# Side-chain swaps in a nanobody against an SMI1/KNR4 domain protein

The target is an SMI1/KNR4 domain protein from Propionibacterium acidifaciens.

Target sequence: MEWLNELVKIVPPSNAHNISNGSTQDDSGEFPESYTTLVNTYGPGYFDDFLYLLSLNNENKYLDARFQTRAQRDALHTVNASGERLPDRIESIDDLLVWAMTDNGDVCYWMPSGTGGCVVIMDSRAPEWCFYDMGVTEFMYRLLRKDIIVPIFPPDFPSTIHTFSRL

Starting nanobody, numbered sequentially along the chain: QVQLVETGGGLVQAGGSLRLSCATSGFIRMILLIGWYRQAPGKERELVASIINGGYINYADSVKGRFTISRDNAKNTISLEMNSLKPDDTAVYYCNIRLMEDADEDNWGQGTQVTVSS

All structures and binding effects here are computed, and only experiments could confirm them.

## Gly54Phe, Tyr56Trp and Met100Val

In the binder's CDR2, Gly54 grazes the target and Tyr56 rests on target Ala75. In CDR3, Met100 contacts target Tyr62, Leu63 and Met101, and its backbone hydrogen-bonds to Asn60. Do these swaps make a better binder?

No, the prediction is a worse one, so the starting design remains the reference. Phe54 and Trp56 find contacts, including target Gln68 and Gln72 respectively, but Val100 loses target Asn60 and Met101. Those losses may outweigh the additions.

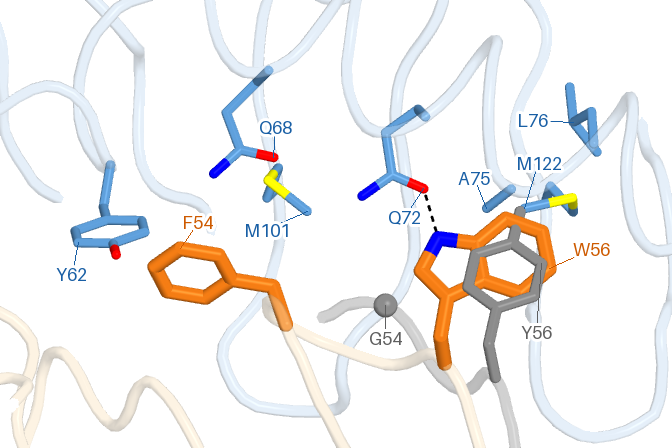
Gly54Phe and Tyr56Trp near target Gln68, Gln72, Ala75 and Met101, with old side chains gray, new ones orange and target residues blue. The close-ups each come from a single predicted structure, whose polar contacts are dashed; the text counts only contacts that most of the models share.

## Gly54Asn, Arg98Ile and Met100Pro

This step changes binder Gly54 and Met100 again, along with CDR3's Arg98, which has no lasting target contact. Is the forecast gain, loss or no change?

A large loss, with no reliable binding pose. Proline lacks a backbone NH and restricts loop shape, which might upset the bond to target Asn60, but any of the swaps could be responsible.

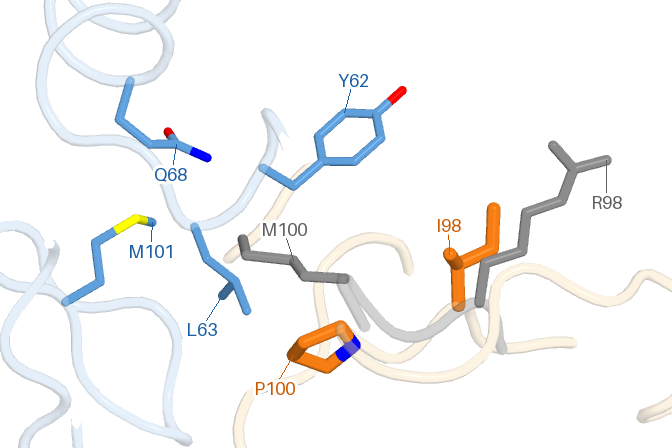
Met100Pro and Arg98Ile, laid onto the earlier pose, with target Tyr62, Leu63 and Met101.

## Met30Gln, Tyr56Asp and Met100His

Binder Met30, in CDR1, lies against target Tyr46, Tyr52 and Met101, and its backbone bonds to Asp103. Binder Tyr56 and Met100 cover target Ala75 and the Tyr62 patch. Do these swaps damage the interface?

Yes, predicted binding suffers badly, and no convincing pose emerges. All three put more polar groups against largely nonpolar surfaces, a plausible shared cause.

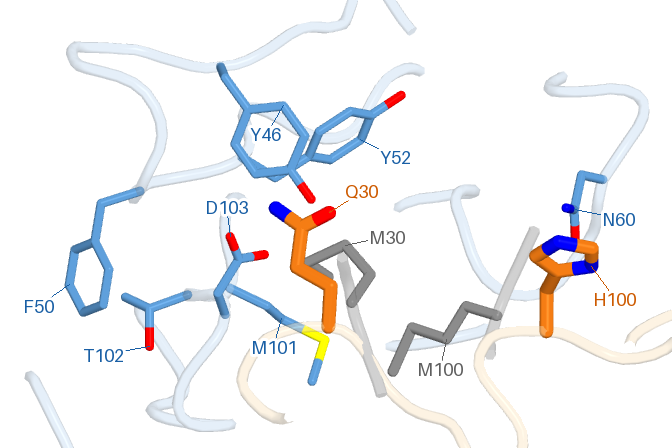
Met30Gln and Met100His, laid onto the earlier pose, with target Tyr46, Tyr52, Asn60 and Met101.

## Leu32Ala

Binder Leu32, in CDR1, leans on target Tyr62. Does alanine improve, impair or maintain binding?

It likely impairs binding severely, leaving the pose uncertain. This lone swap shows that Leu32 matters to the prediction. A methyl group is probably too small to cover the tyrosine ring or support the loop.

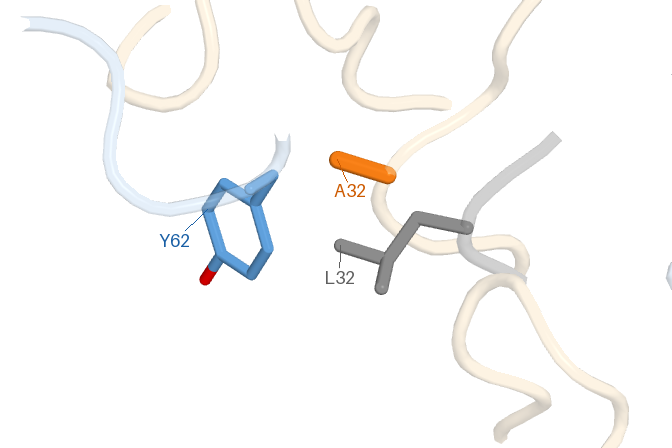
Leu32Ala beside target Tyr62.

## Glu101Met

Binder Glu101, in CDR3, only brushes target Asn60 and Leu167. Is the methionine variant better, worse or a tie?

Better, as computed, and it becomes the reference. The binder's new Met101 settles against target Tyr52, Leu63 and Leu167, while binder Met100 gives up Leu63. A flexible, nonpolar chain probably suits this greasy patch better than a carboxylate that is costly to bury.

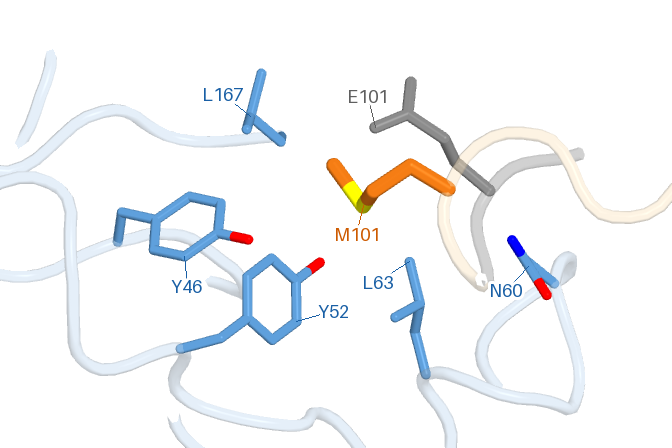
Glu101Met among target Tyr52, Asn60, Leu63 and Leu167.

## Tyr56Asp, Met101Ser and Ala103Pro

In the reference, binder Tyr56 skims target Asp74 and Thr78, binder Met101 fills the Leu167 patch, and CDR3's Ala103 touches target Tyr62. Would these swaps disrupt binding?

Yes, modelled binding is heavily disrupted. Pro103 keeps target Tyr62 and Asp56 grazes Thr78, but Ser101 merely brushes Asn60. Emptying the hydrophobic patch is the likeliest cause, though it is not tested alone.

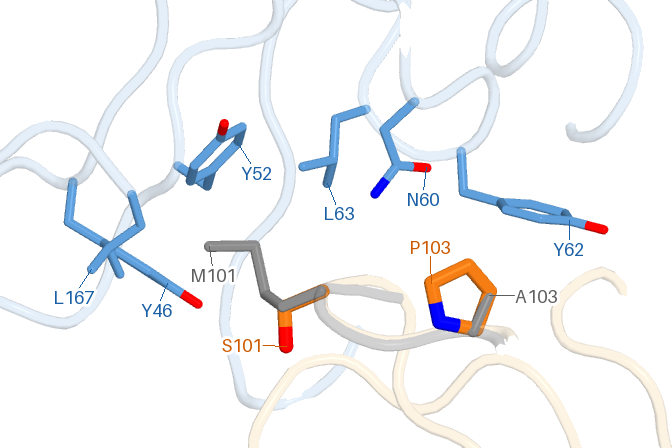
Met101Ser and Ala103Pro with target Tyr52, Tyr62, Leu63 and Leu167.

## Arg29Phe and Gly54Pro

Binder Arg29, in CDR1, forms salt bridges with target Asp49 and Asp103, bonds to the Asp49 backbone and lies against Tyr46. Binder Gly54 has no stable contact. Does this pair make a better binder?

No, a far worse one is predicted, in a different pose. Phe29 only skims the target loop from Thr102 to Gly105, and Pro54 meets target Arg125. Losing the salt bridges plausibly removes an anchor, although proline may also distort CDR2.

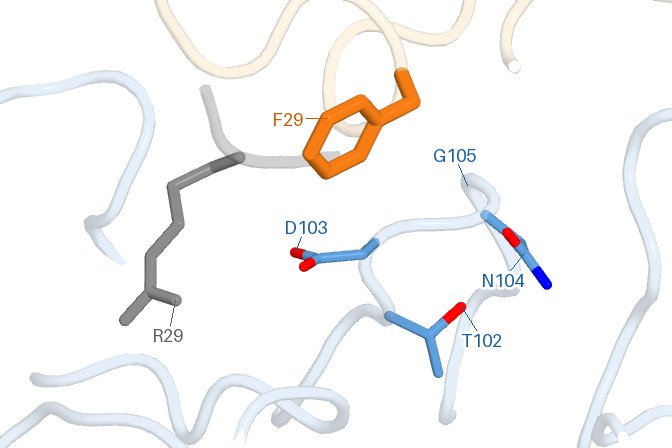
Arg29Phe near target Thr102, Asp103, Asn104 and Gly105, with the old binder laid onto the new pose.

## Leu32Phe, Gly54Pro and Tyr56Arg

Binder Leu32 sits on target Tyr62, Gly54 has no firm partner, and Tyr56 lightly touches target Asp74 and Thr78. Should we expect gain, loss or no change?

A predicted loss. Phe32 retains target Tyr62, Pro54 reaches Ala71 and Ala75, and Arg56 holds on to nothing. These contacts do not explain the decline.

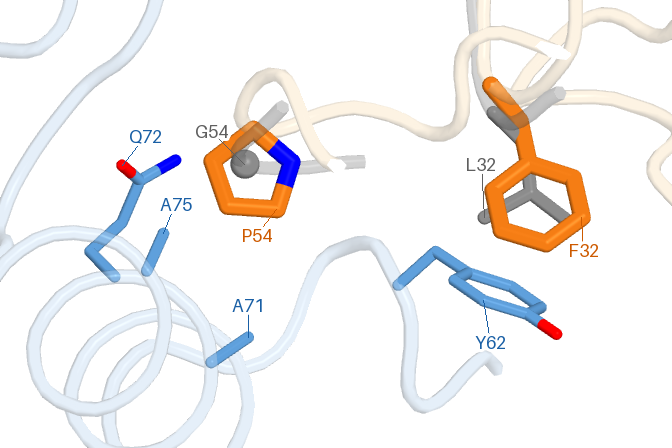
Gly54Pro and Leu32Phe with target Tyr62, Ala71 and Ala75.

## Phe27Lys

Binder Phe27, in CDR1, makes only glancing contact with target Asp49. Does lysine harm the interface?

No, it likely benefits binding, and this variant is the new reference. Lys27 forms a salt bridge with target Asp49 and a hydrogen bond to its backbone. A positive charge appears to complement this acidic loop as an aromatic ring cannot.

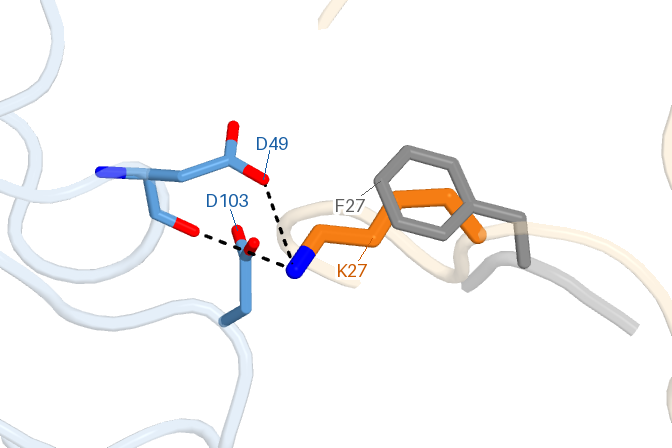
Phe27Lys near target Asp49 and Asp103.

## Arg29Ser, Leu32Ile and Asn53Lys

Binder Arg29 bridges target Asp49 and Asp103, Leu32 covers target Tyr62, and CDR2's Asn53 hydrogen-bonds to target Gln68. Is binding improved, impaired or maintained?

It is likely impaired, and greatly, with no dependable pose. Serine cannot replace arginine's charge or reach, but the other swaps also alter established contacts, so the cause is unresolved.

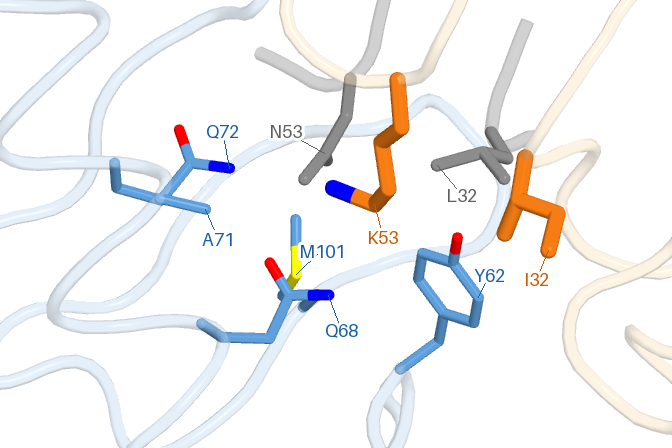
Asn53Lys and Leu32Ile with target Tyr62, Gln68 and Gln72.

## Gly55Leu, Tyr56Leu and Ala103Pro

In CDR2, binder Gly55 lacks a regular partner and Tyr56 just reaches target Thr78. Binder Ala103 touches target Tyr62. Which tag fits: better, worse or tie?

Better, by prediction, and all three swaps enter the reference. Leu55 contacts target Ala75, Met122 and Ser124, Leu56 meets Ala75 and Thr78, and Pro103 keeps Tyr62. The added nonpolar contact probably outweighs the loss of binder Asn53's bond to target Gln68, though no swap can be credited individually.

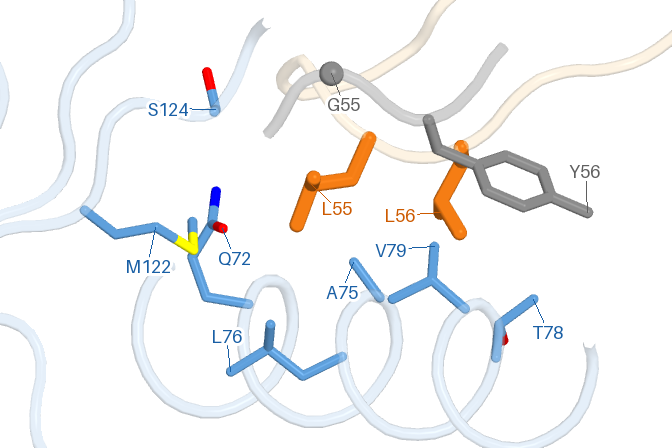
Gly55Leu and Tyr56Leu against target Ala75, Thr78, Met122 and Ser124.

## Met100Ile

Binder Met100 now contacts target Tyr62 and Met101, with its backbone bonded to Asn60. Would isoleucine disrupt binding?

No, computed binding looks about the same, and the reference keeps methionine. Ile100 preserves the bond and the Tyr62 contact while trading target Met101 for Leu63. Binder Met101 also loses a contact with target Tyr46. Similar size and hydrophobicity may explain the even exchange.

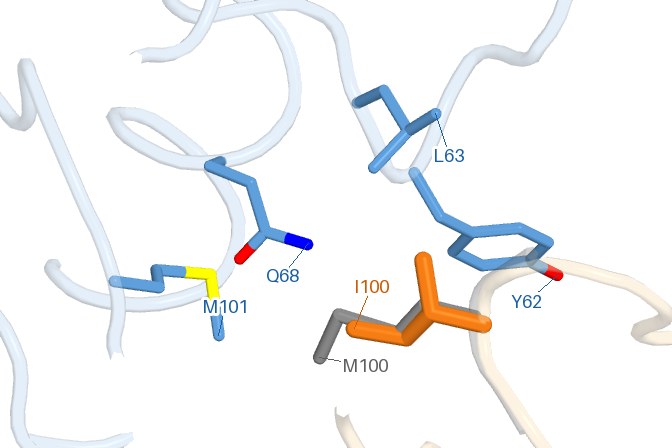
Met100Ile beside target Tyr62, Leu63 and Met101.

## Ile28Leu

Binder Ile28, in CDR1, scarcely reaches target Asp103. Does leucine make a better binder?

No, it is predicted to be little different, so the reference stands. Leu28 is equally peripheral, which probably explains the tie. Binder Lys27 gains a salt bridge to target Asp103 without evident benefit.

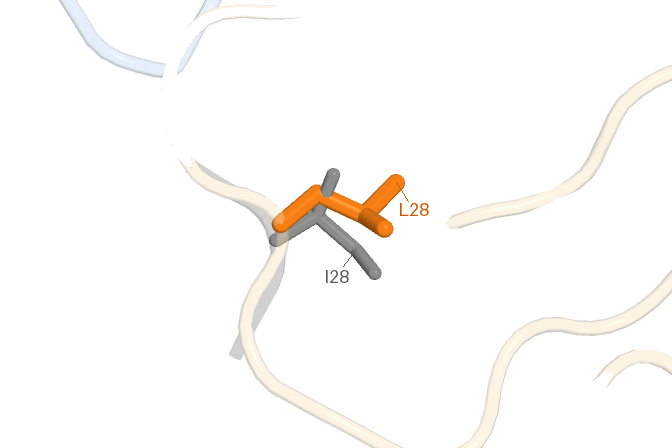
Ile28Leu, with no target residue close enough to be drawn.

## Leu33Val and Gly54Val

Binder Leu33, in CDR1, makes no consistent target contact, and Gly54 grazes target Ser124. Do two valines bring gain, loss or no change?

A predicted gain, and both join the reference. Val33 stays off the interface, while Val54 nestles against target Gly105, Val107 and Ser124. Binder Asn53 regains hydrogen bonds to target Gln68 and Gln72, and framework Arg71 bonds to the target Asp103 backbone. Val54 may fill a small hollow, though Val33 could help indirectly.

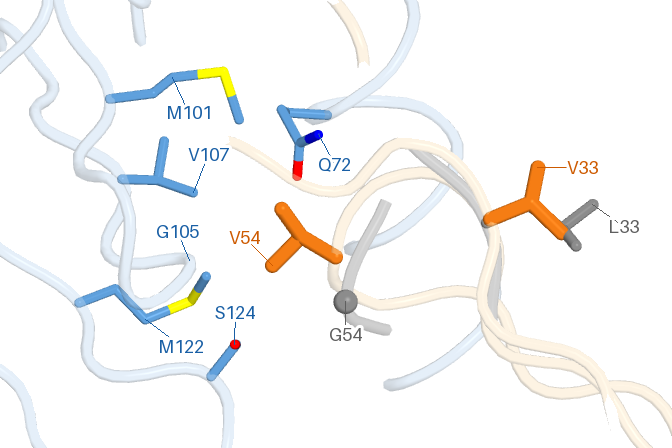
Gly54Val and Leu33Val with target Gly105, Val107 and Ser124.

## Asn53Asp

Binder Asn53 hydrogen-bonds to target Gln68 and, through its backbone, to Gln72. Does aspartate damage the interface?

No, binding likely holds about level, and the reference is unchanged. Asp53 keeps the backbone bond but loses target Gln68, while binder Leu55 picks up target Val79. The Gln68 bond seems dispensable, or its loss is offset.

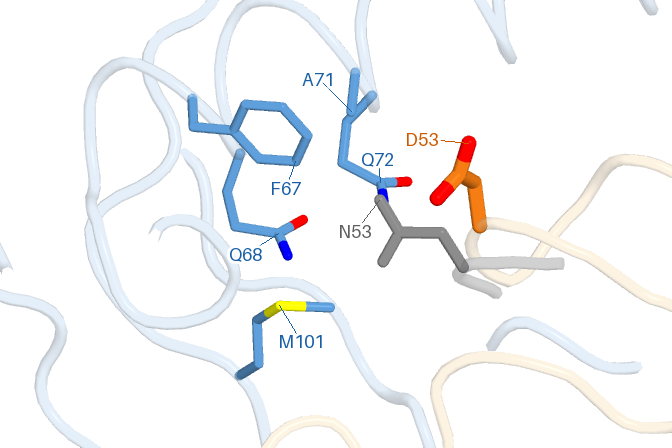
Asn53Asp near target Gln68 and Gln72.

## The resulting design

The best design carries Phe27Lys, Leu33Val, Gly54Val, Gly55Leu, Tyr56Leu, Glu101Met and Ala103Pro. It is predicted to bind far better than the starting nanobody, through a confidently modelled interface.

Its sequence: QVQLVETGGGLVQAGGSLRLSCATSGKIRMILVIGWYRQAPGKERELVASIINVLLINYADSVKGRFTISRDNAKNTISLEMNSLKPDDTAVYYCNIRLMMDPDEDNWGQGTQVTVSS

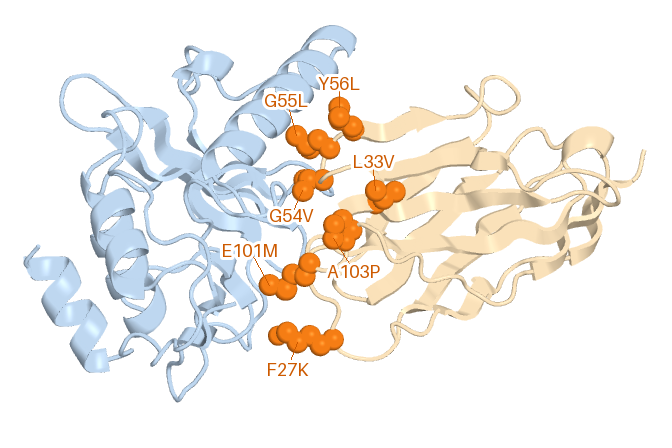
The whole final complex, with the target pale blue, the binder pale orange and side chains that differ from the start as orange spheres.

## What this target wants

The predictions favor long, positive side chains at binder positions 27 and 29, facing target Asp49 and Asp103. Beside them, the target's hydrophobic surface, from Tyr46 and Tyr52 to Tyr62, Leu63 and Leu167, suits binder Met30, Leu32, Met101 and either methionine or isoleucine at 100.

In CDR2, they favor valine at 54 against target Gly105 and Val107, and leucines at 55 and 56 along the Ala75 helix, although these arrive only in combinations. Binder positions 28 and 53 tolerate the conservative swaps tried, and framework Arg71 and Asn73 add hydrogen bonds to the target's Asp103–Asn104 loop.

The clearest thing to avoid is shrinking binder Leu32 to alanine. With less certainty, since the swaps come in groups, the predictions also disfavor replacing Arg29, polar residues at 30, 100 or 101, charges at 56, and proline at 54 or 100.